Researcher: A tryptophan, with its broad indole ring, sits in a loop at the site in question on a bacterial N-formylglutamate amidohydrolase. The binder is a nanobody, and both chains are numbered sequentially, without antibody numbering.

Target: MLLHIPHSRTLMPIQYKSLPDLHLARHTDWFTDDLFMIEGAEHFVFPYSRFYADMERLANDPLEAQGMGIFYTQTPWGVTYRDKILPEYEDVMKLHQKWHENLKHATEQQLKDNGYAVLVDCHSFSHHQVTQPESELPDINIGTNAVGTSSALVELITHGFESQGYSVAVDRPYQYAIAPIVDDAFETVMIEINKRCYLTEDFQRSGNYSDTKQAIQRVMKLLLAYEQDHRGYQYL

Starting nanobody: QVQLQESGGGLVQAGGSLRLSCAASGNTYGIDLLGWYRQAPGKEREFVAGIDGVSTFYADSVKGRFTISRDNAKNTVYLQMNSLKPEDTAVYYCAAYSDSLSAIYWGQGTQVTVSS

In silico complex, binder last:
Amino acid sequence: MLLHIPHSRTLMPIQYKSLPDLHLARHTDWFTDDLFMIEGAEHFVFPYSRFYADMERLANDPLEAQGMGIFYTQTPWGVTYRDKILPEYEDVMKLHQKWHENLKHATEQQLKDNGYAVLVDCHSFSHHQVTQPESELPDINIGTNAVGTSSALVELITHGFESQGYSVAVDRPYQYAIAPIVDDAFETVMIEINKRCYLTEDFQRSGNYSDTKQAIQRVMKLLLAYEQDHRGYQYL
Amino acid sequence: QVQLQESGGGLVQAGGSLRLSCAASGNTYGIDLLGWYRQAPGKEREFVAGIDGVSTFYADSVKGRFTISRDNAKNTVYLQMNSLKPEDTAVYYCAAYSDSLSAIYWGQGTQVTVSS
């Protein structure tokens, strides 16, 4: 099983003094590198902030022109904090290429070794959406790819969280899961935890952090077992 | 897809006030931020103000003069523009940002003209 954890860290190779601390904090998936990590999976934890390089963005992303593509120059809240300086831009683009090549290579290797692979794209999201009241937002958002996410996988994750008292929505508010282009079929799914489940309003671990981590860890164990049950199966 | 309908632009004297409105309709799911940008003749489009679920954000040039607010029941945001200056003359655009859709959606724009 592969875990993709692109937004958990805040390390900056370069300091951007015009970047507001609040914007960095709001646009970080705090502690997803602790919540989702499990023994028996291969972990892809990006060491830098998405404000340095965004591993979720792909080439030709429509947000690139708005300064929120692979190479961020502007926060979602309208603050320009960075110039596109060619040496730095090239370093970010090389890092992005290597990251996705490594993720593809690891996916291919697990397919070769096991005949089956599951990639989990691990995120958190804010309950502070502008067009949706908090009461209508799920605790867990499952993001799917039409080709790469089976209904059985979605049902397993849904039941795993609902049995623990978490609300679940599929492709609401967010869609998609990262999927390397490989020759053989594999399963991919995104799991987004609502920050209200484990964070305070000042981005600290809440009193619910331990329970939320336990709930996620139980589902991650179900996913490991699911993957092992499918090893060596050839389905049409 | 989200659709944005702007209104409330016009001509006003310096020191006057205007209120812009932007109604969001269609598929409004996954919109993280609604806001206002403006574009003066010969200049790039610039951020003016934005609102998410809990916070408001302002460009430095408008802080203390402009107020963004919303009506959640109508999926509508408002820009109250007070103490208007000739430098505020621009086409004002409503914008919706979605991280998951990797998109910014724009309204048609409304002209604001501040005469000296």

What kind of evidence do we have?

Modeller: Every structure and outcome here is computed, and none is measured. Each round modifies the running best and is compared with it. The starting design has no reliable predicted position on the target.

Researcher: What does p.Gly53Ser do in the binder's CDR2?

Modeller: Predicted affinity is about unchanged. Serine adds a small polar side chain, but neither version docks convincingly. The starting design remains the running best.

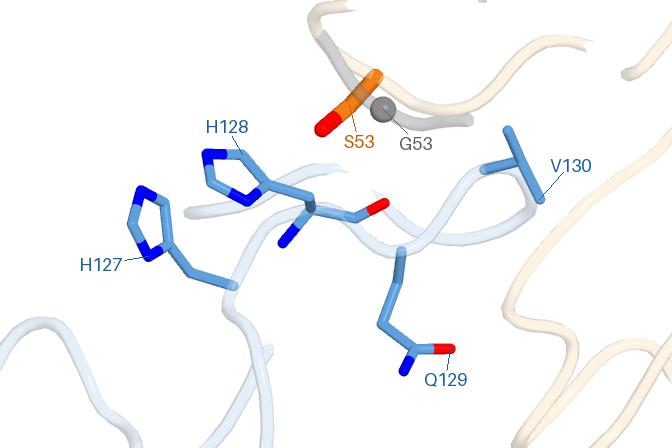
The binder's p.Gly53Ser near target His128, Gln129 and Val130, with the old side chain gray, the new one orange and target residues blue. The close-ups each come from a single predicted structure, whose polar contacts are dashed; only those that persist from model to model count as bonds in the text.

Researcher: And p.Leu33Asp in CDR1?

Modeller: It comes out behind in the prediction and is dropped. A hydrophobic side chain becomes a charged one, but without a dependable pose I can't tie that to a contact.

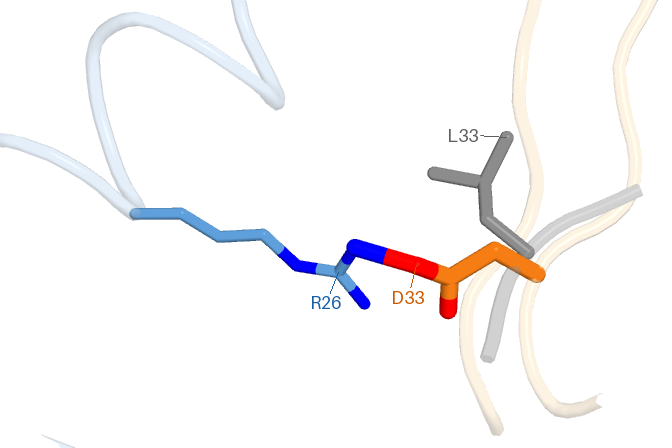
Superimposed designs showing p.Leu33Asp with target Arg26.

Researcher: What about p.Tyr97Ser in CDR3?

Modeller: Predicted affinity decreases, so Tyr97 stays. Serine keeps a hydroxyl and gives up the ring. That lost surface may matter, though both placements are uncertain.

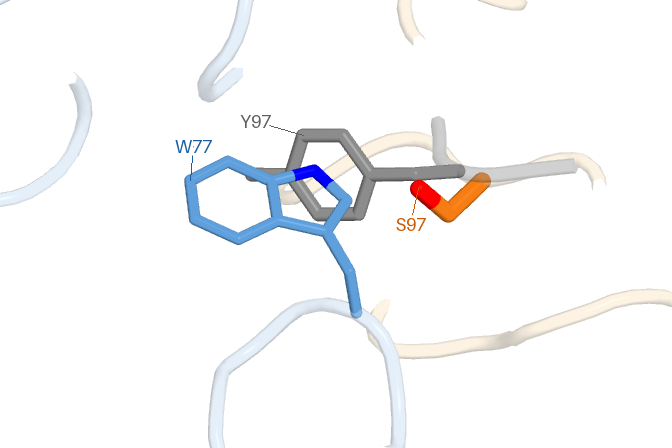
Superimposed designs showing p.Tyr97Ser with target Trp77.

Researcher: How does p.Ser102Glu fare, also in CDR3?

Modeller: The variant is less likely to bind, by the model, and Ser102 is kept. Glutamate adds length and negative charge, but there are no trustworthy contacts to explain the result.

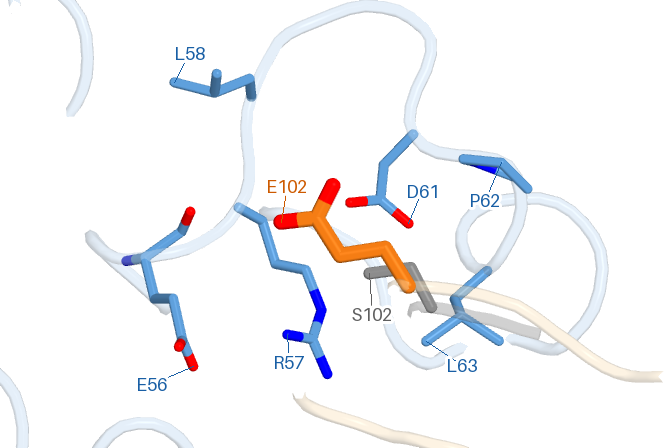
Close-up of p.Ser102Glu with target Glu56, Arg57 and Asp61.

Researcher: And p.Asp99Gly in the same loop?

Modeller: Predicted affinity decreases again, so Asp99 stays. Glycine removes a charge and loosens the backbone. With the docking unresolved, either could be responsible.

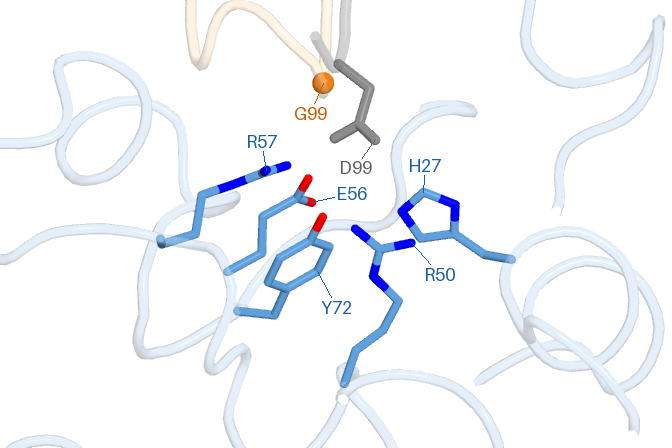
Close-up of p.Asp99Gly with target Arg50, Glu56 and Arg57.

Researcher: What about p.Asp52Asn + p.Tyr97Thr + p.Ser98Gly, across CDR2 and CDR3?

Modeller: The combination comes out behind in the prediction. It removes a charge, a ring and a small polar side chain at once, and still finds no clear placement, so I can't apportion blame. The starting design is still the running best.

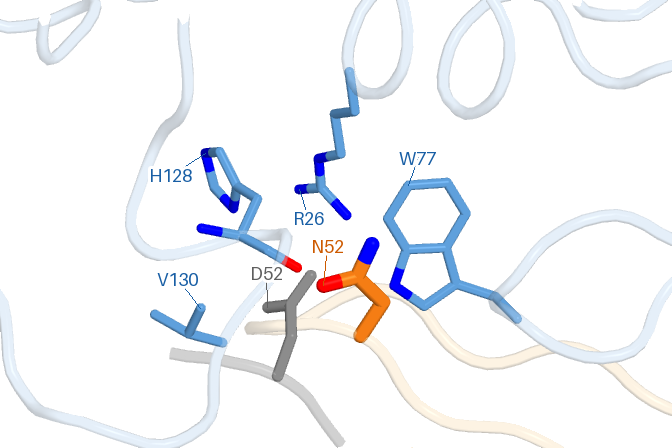
Close-up of p.Asp52Asn with target Arg26, Trp77 and Val130.

Researcher: What happens with p.Phe57Tyr in CDR2?

Modeller: Predicted affinity increases, and this becomes the running best. The nanobody now has a credible pose. Its Tyr57 rests against the target's loop residue Trp77 and hydrogen-bonds to the target's Arg26, in a helix. Tyrosine is phenylalanine plus a hydroxyl, so that group plausibly supplies a polar anchor while the ring covers the tryptophan.

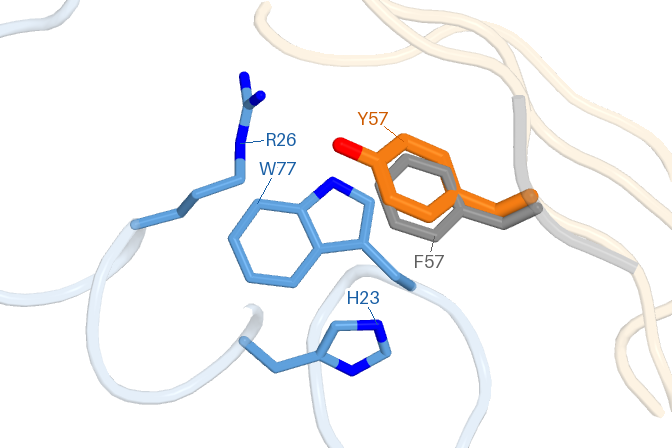
Close-up of p.Phe57Tyr with target His23, Arg26 and Trp77.

Researcher: On that background, what does p.Asp99Gln do in CDR3?

Modeller: Predicted affinity decreases sharply, and the pose becomes unreliable. The binder's Asp99 forms salt bridges with target Arg50 and Arg57, plus a backbone hydrogen bond to that Arg57, despite the like charge of target Glu56 nearby. Neutral glutamine cannot make salt bridges. Glycine also lost ground here, which suggests that the negative charge matters. Asp99 stays.

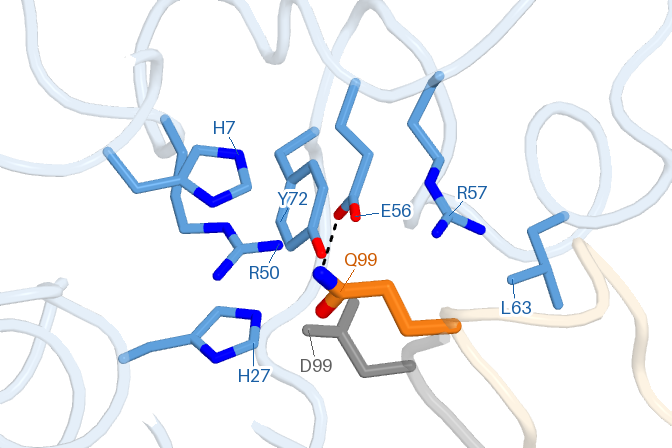
Close-up of p.Asp99Gln with target Arg50, Glu56 and Arg57.

Researcher: And p.Ser55Leu in CDR2?

Modeller: It is far less likely to bind, by the model, and is discarded. The binder's Ser55 only grazes target Arg26, yet with leucine the docking is no longer dependable. So light a contact doesn't explain the loss, though a bulky hydrophobic group might crowd the arginine or disturb the binder's loop.

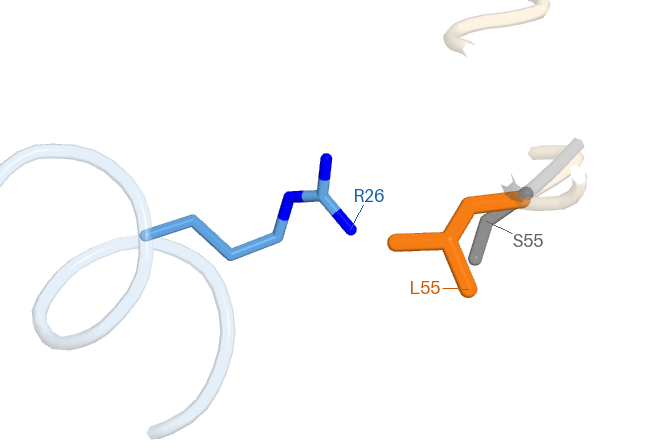
Superimposed designs showing p.Ser55Leu with target Arg26.

Researcher: What about p.Thr28Leu + p.Tyr29Phe + p.Asp32Glu, all in CDR1?

Modeller: They come out far behind in the prediction, with no settled pose, and are set aside. In the running best, binder Thr28 lies against target Thr131 and makes a backbone hydrogen bond to it. Binder Tyr29 covers target Gln132, Arg172 and Pro173, while binder Asp32 touches and hydrogen-bonds to target Tyr174. A longer acid might spoil that bond's geometry, but this round can't separate the substitutions.

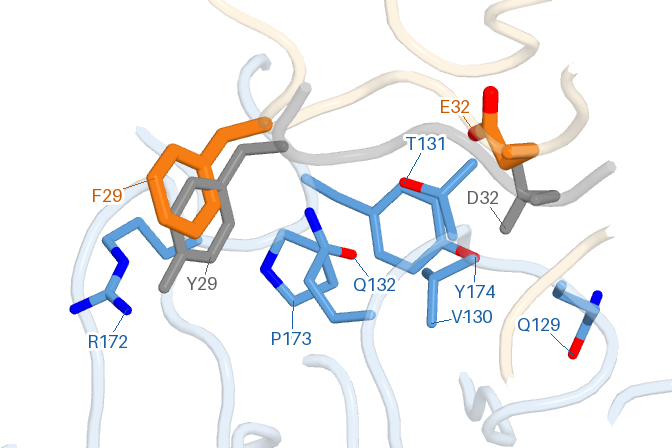
Close-up of p.Asp32Glu and p.Tyr29Phe with target Gln132, Arg172, Pro173 and Tyr174.

Researcher: How does p.Ser100Gly fare in CDR3?

Modeller: Predicted affinity increases greatly, giving a new running best. The binder's Ser100 sits against target Tyr174, whereas glycine only brushes Tyr174 and Gln175. Elsewhere, the binder's framework Trp106 gains contact with target Gln66, in a helix. My inference is that glycine relieves crowding or permits a backbone shape that seats CDR3 better.

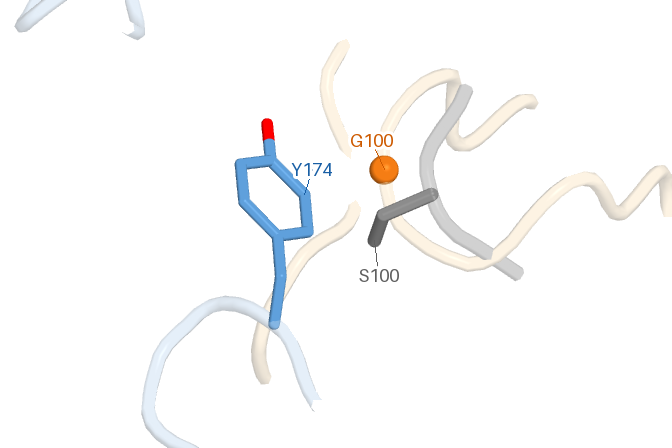
Close-up of p.Ser100Gly with target Tyr174.

Researcher: And p.Asp52Leu in CDR2?

Modeller: Predicted affinity decreases steeply, and the model can no longer place the nanobody with confidence. Binder Asp52 forms a salt bridge with target Arg26. Leucine has a similar branched shape but no charge, so losing that pairing is the likely cause. Asp52 is kept.

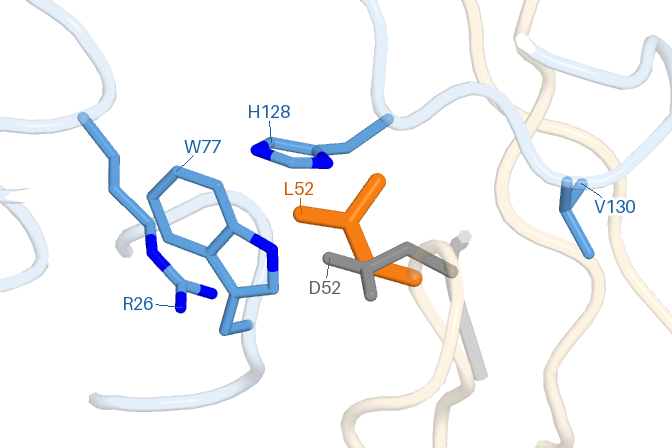
Superimposed designs showing p.Asp52Leu with target Arg26 and Trp77.

Researcher: What about p.Thr28Leu + p.Tyr29Trp + p.Ser55Gly, across CDR1 and CDR2?

Modeller: This set comes out ahead in the prediction and becomes the running best. Binder Leu28 still lies against target Thr131, without threonine's backbone hydrogen bond. Binder Trp29 gives up the hydrogen bond that tyrosine makes to target Arg172 in the preceding design, but spans Gln132, Arg172 and now Pro173. Neither serine nor glycine at binder position 55 makes a steady contact.

Nearby, binder Asp32 gains packing against target Tyr174, binder Ile31 loses a backbone hydrogen bond with target Val130, and binder Leu33 leaves target Trp77. The larger ring may repay those losses, but no substitution can be credited alone. Since Leu28 is tolerated here, it seems unlikely to be the sole cause of the earlier CDR1 setback.

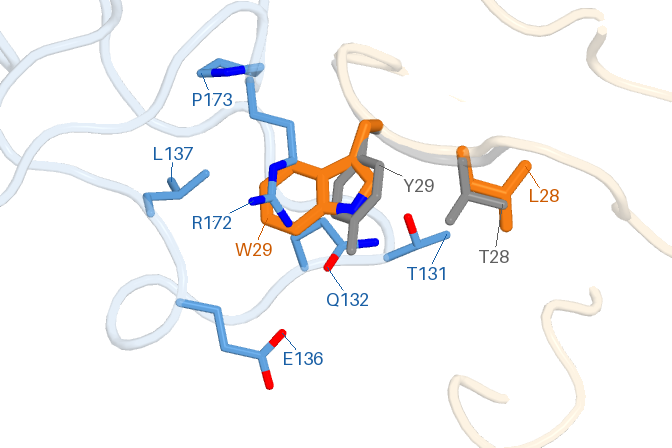
Close-up of p.Tyr29Trp and p.Thr28Leu with target Thr131, Gln132, Arg172 and Pro173.

Researcher: And p.Trp29Ala + p.Leu101Gln + p.Ser102Asn, across CDR1 and CDR3?

Modeller: That design is less likely to bind, by the model, and isn't carried forward. Binder Ala29 only skims target Thr131, Gln132 and Pro173. Binder Leu101 nestles against target Tyr174 and Tyr176, while glutamine makes just glancing contact with Pro173 and Tyr174. Binder Asn102 keeps serine's hydrogen bond and packing with target Arg57, and binder Ile31 loses its contact with target Val130. Reduced hydrophobic packing is the likeliest explanation, though the substitutions aren't isolated.

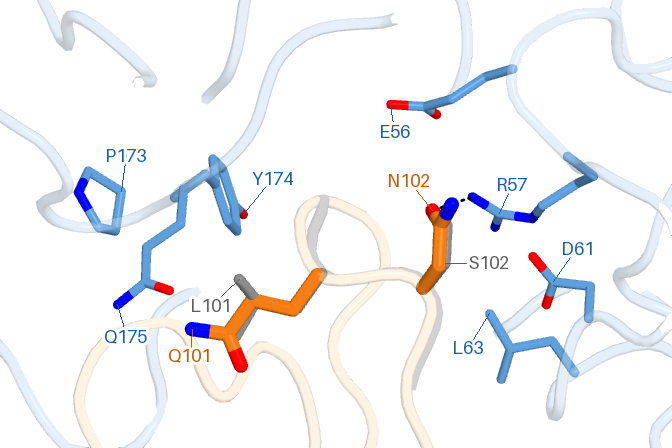
Close-up of p.Ser102Asn and p.Leu101Gln with target Arg57, Pro173 and Tyr174.

Researcher: What does p.Tyr97Pro do in CDR3?

Modeller: Predicted affinity decreases markedly, and no reliable pose remains. Binder Tyr97 fits against a hydrophobic patch formed by the target's loop residues Leu63, Met68 and Pro76. Proline lacks that reach and constrains the backbone. Together with the earlier serine result, this suggests a need for a large ring. Tyr97 stays.

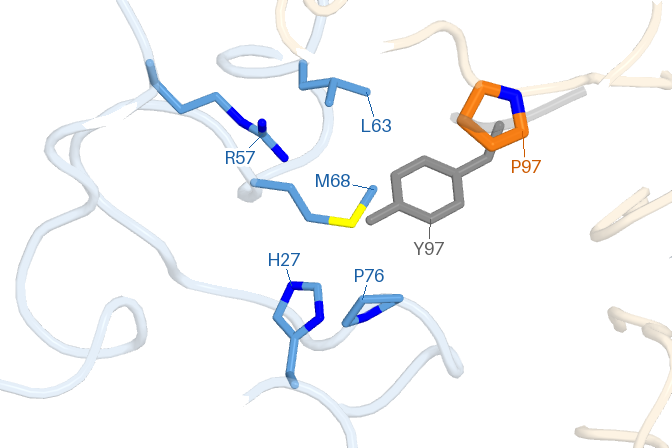
Superimposed designs showing p.Tyr97Pro with target Leu63, Met68 and Pro76.

Researcher: And p.Gly30Leu + p.Asp32Pro + p.Tyr97Phe, across CDR1 and CDR3?

Modeller: The variant comes out far behind in the prediction, its placement is uncertain, and the running best stands. Binder Gly30 lightly touches target Pro173 and Tyr174, where leucine may not fit. Proline cannot reproduce binder Asp32's side-chain hydrogen bond to target Tyr174. Phenylalanine keeps a ring that could cover target Leu63, Met68 and Pro76, so I suspect the CDR1 changes more, but that is unproven.

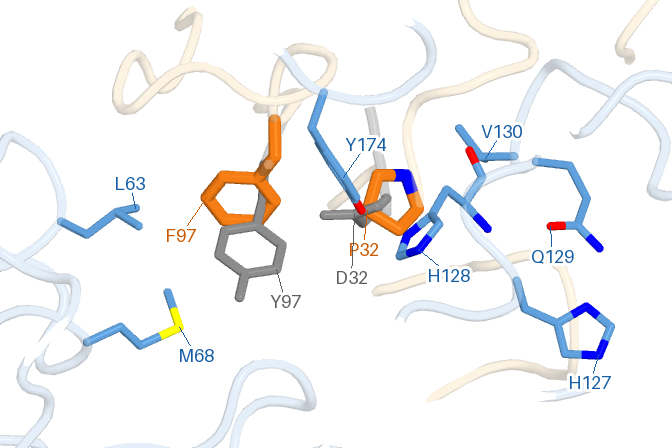
Superimposed designs showing p.Tyr97Phe and p.Asp32Pro with target Leu63, Met68 and Tyr174.

Researcher: Which design is best overall?

Modeller: The one carrying p.Thr28Leu + p.Tyr29Trp + p.Ser55Gly + p.Phe57Tyr + p.Ser100Gly. Its predicted affinity is far above that of the start, and its interface is modelled with confidence.

Final nanobody: QVQLQESGGGLVQAGGSLRLSCAASGNLWGIDLLGWYRQAPGKEREFVAGIDGVGTYYADSVKGRFTISRDNAKNTVYLQMNSLKPEDTAVYYCAAYSDGLSAIYWGQGTQVTVSS

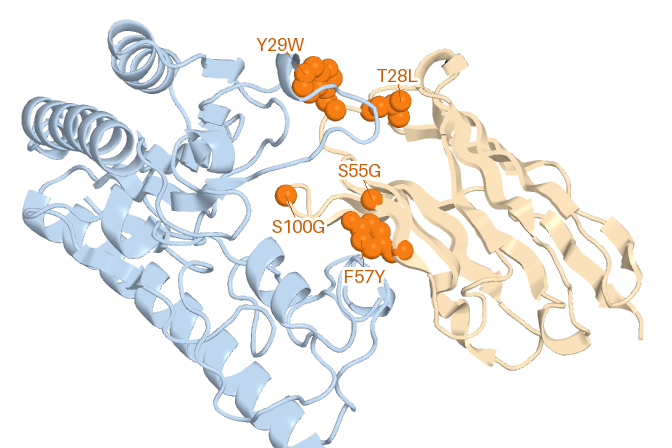
The whole final complex, with the target pale blue, the binder pale orange and side chains that differ from the start as orange spheres.

Researcher: So what does this target want from a binder?

Modeller: The predictions favor acids facing its arginines: binder Asp52 at target Arg26, and binder Asp99 at target Arg50 and Arg57. They also favor hydrogen-bonding partners, with binder Tyr57 at Arg26, Ser102 at Arg57 and Asp32 at Tyr174.

Around these, they favor aromatic and hydrophobic cover. Binder Tyr57 and framework Phe47 meet target Trp77, and binder Tyr97 covers target Leu63, Met68 and Pro76. With less direct evidence, binder Trp29 suits target Gln132, Arg172 and Pro173, and binder Leu101 suits target Tyr174 and Tyr176. The modelled interface extends to target Val130 through binder Ile31, Leu34 and Arg70, and to target Gln66 through binder Ile104 and Trp106.

Glycine is favored at binder position 100, and a small residue at 55. The predictions argue against neutralizing Asp52 or Asp99, removing the ring at 97, putting leucine at 55, or placing an acid at 33 or 102. Replacing Asp32 or stripping hydrophobic bulk from 29 and 101 also looks risky, though those changes appear only in combinations.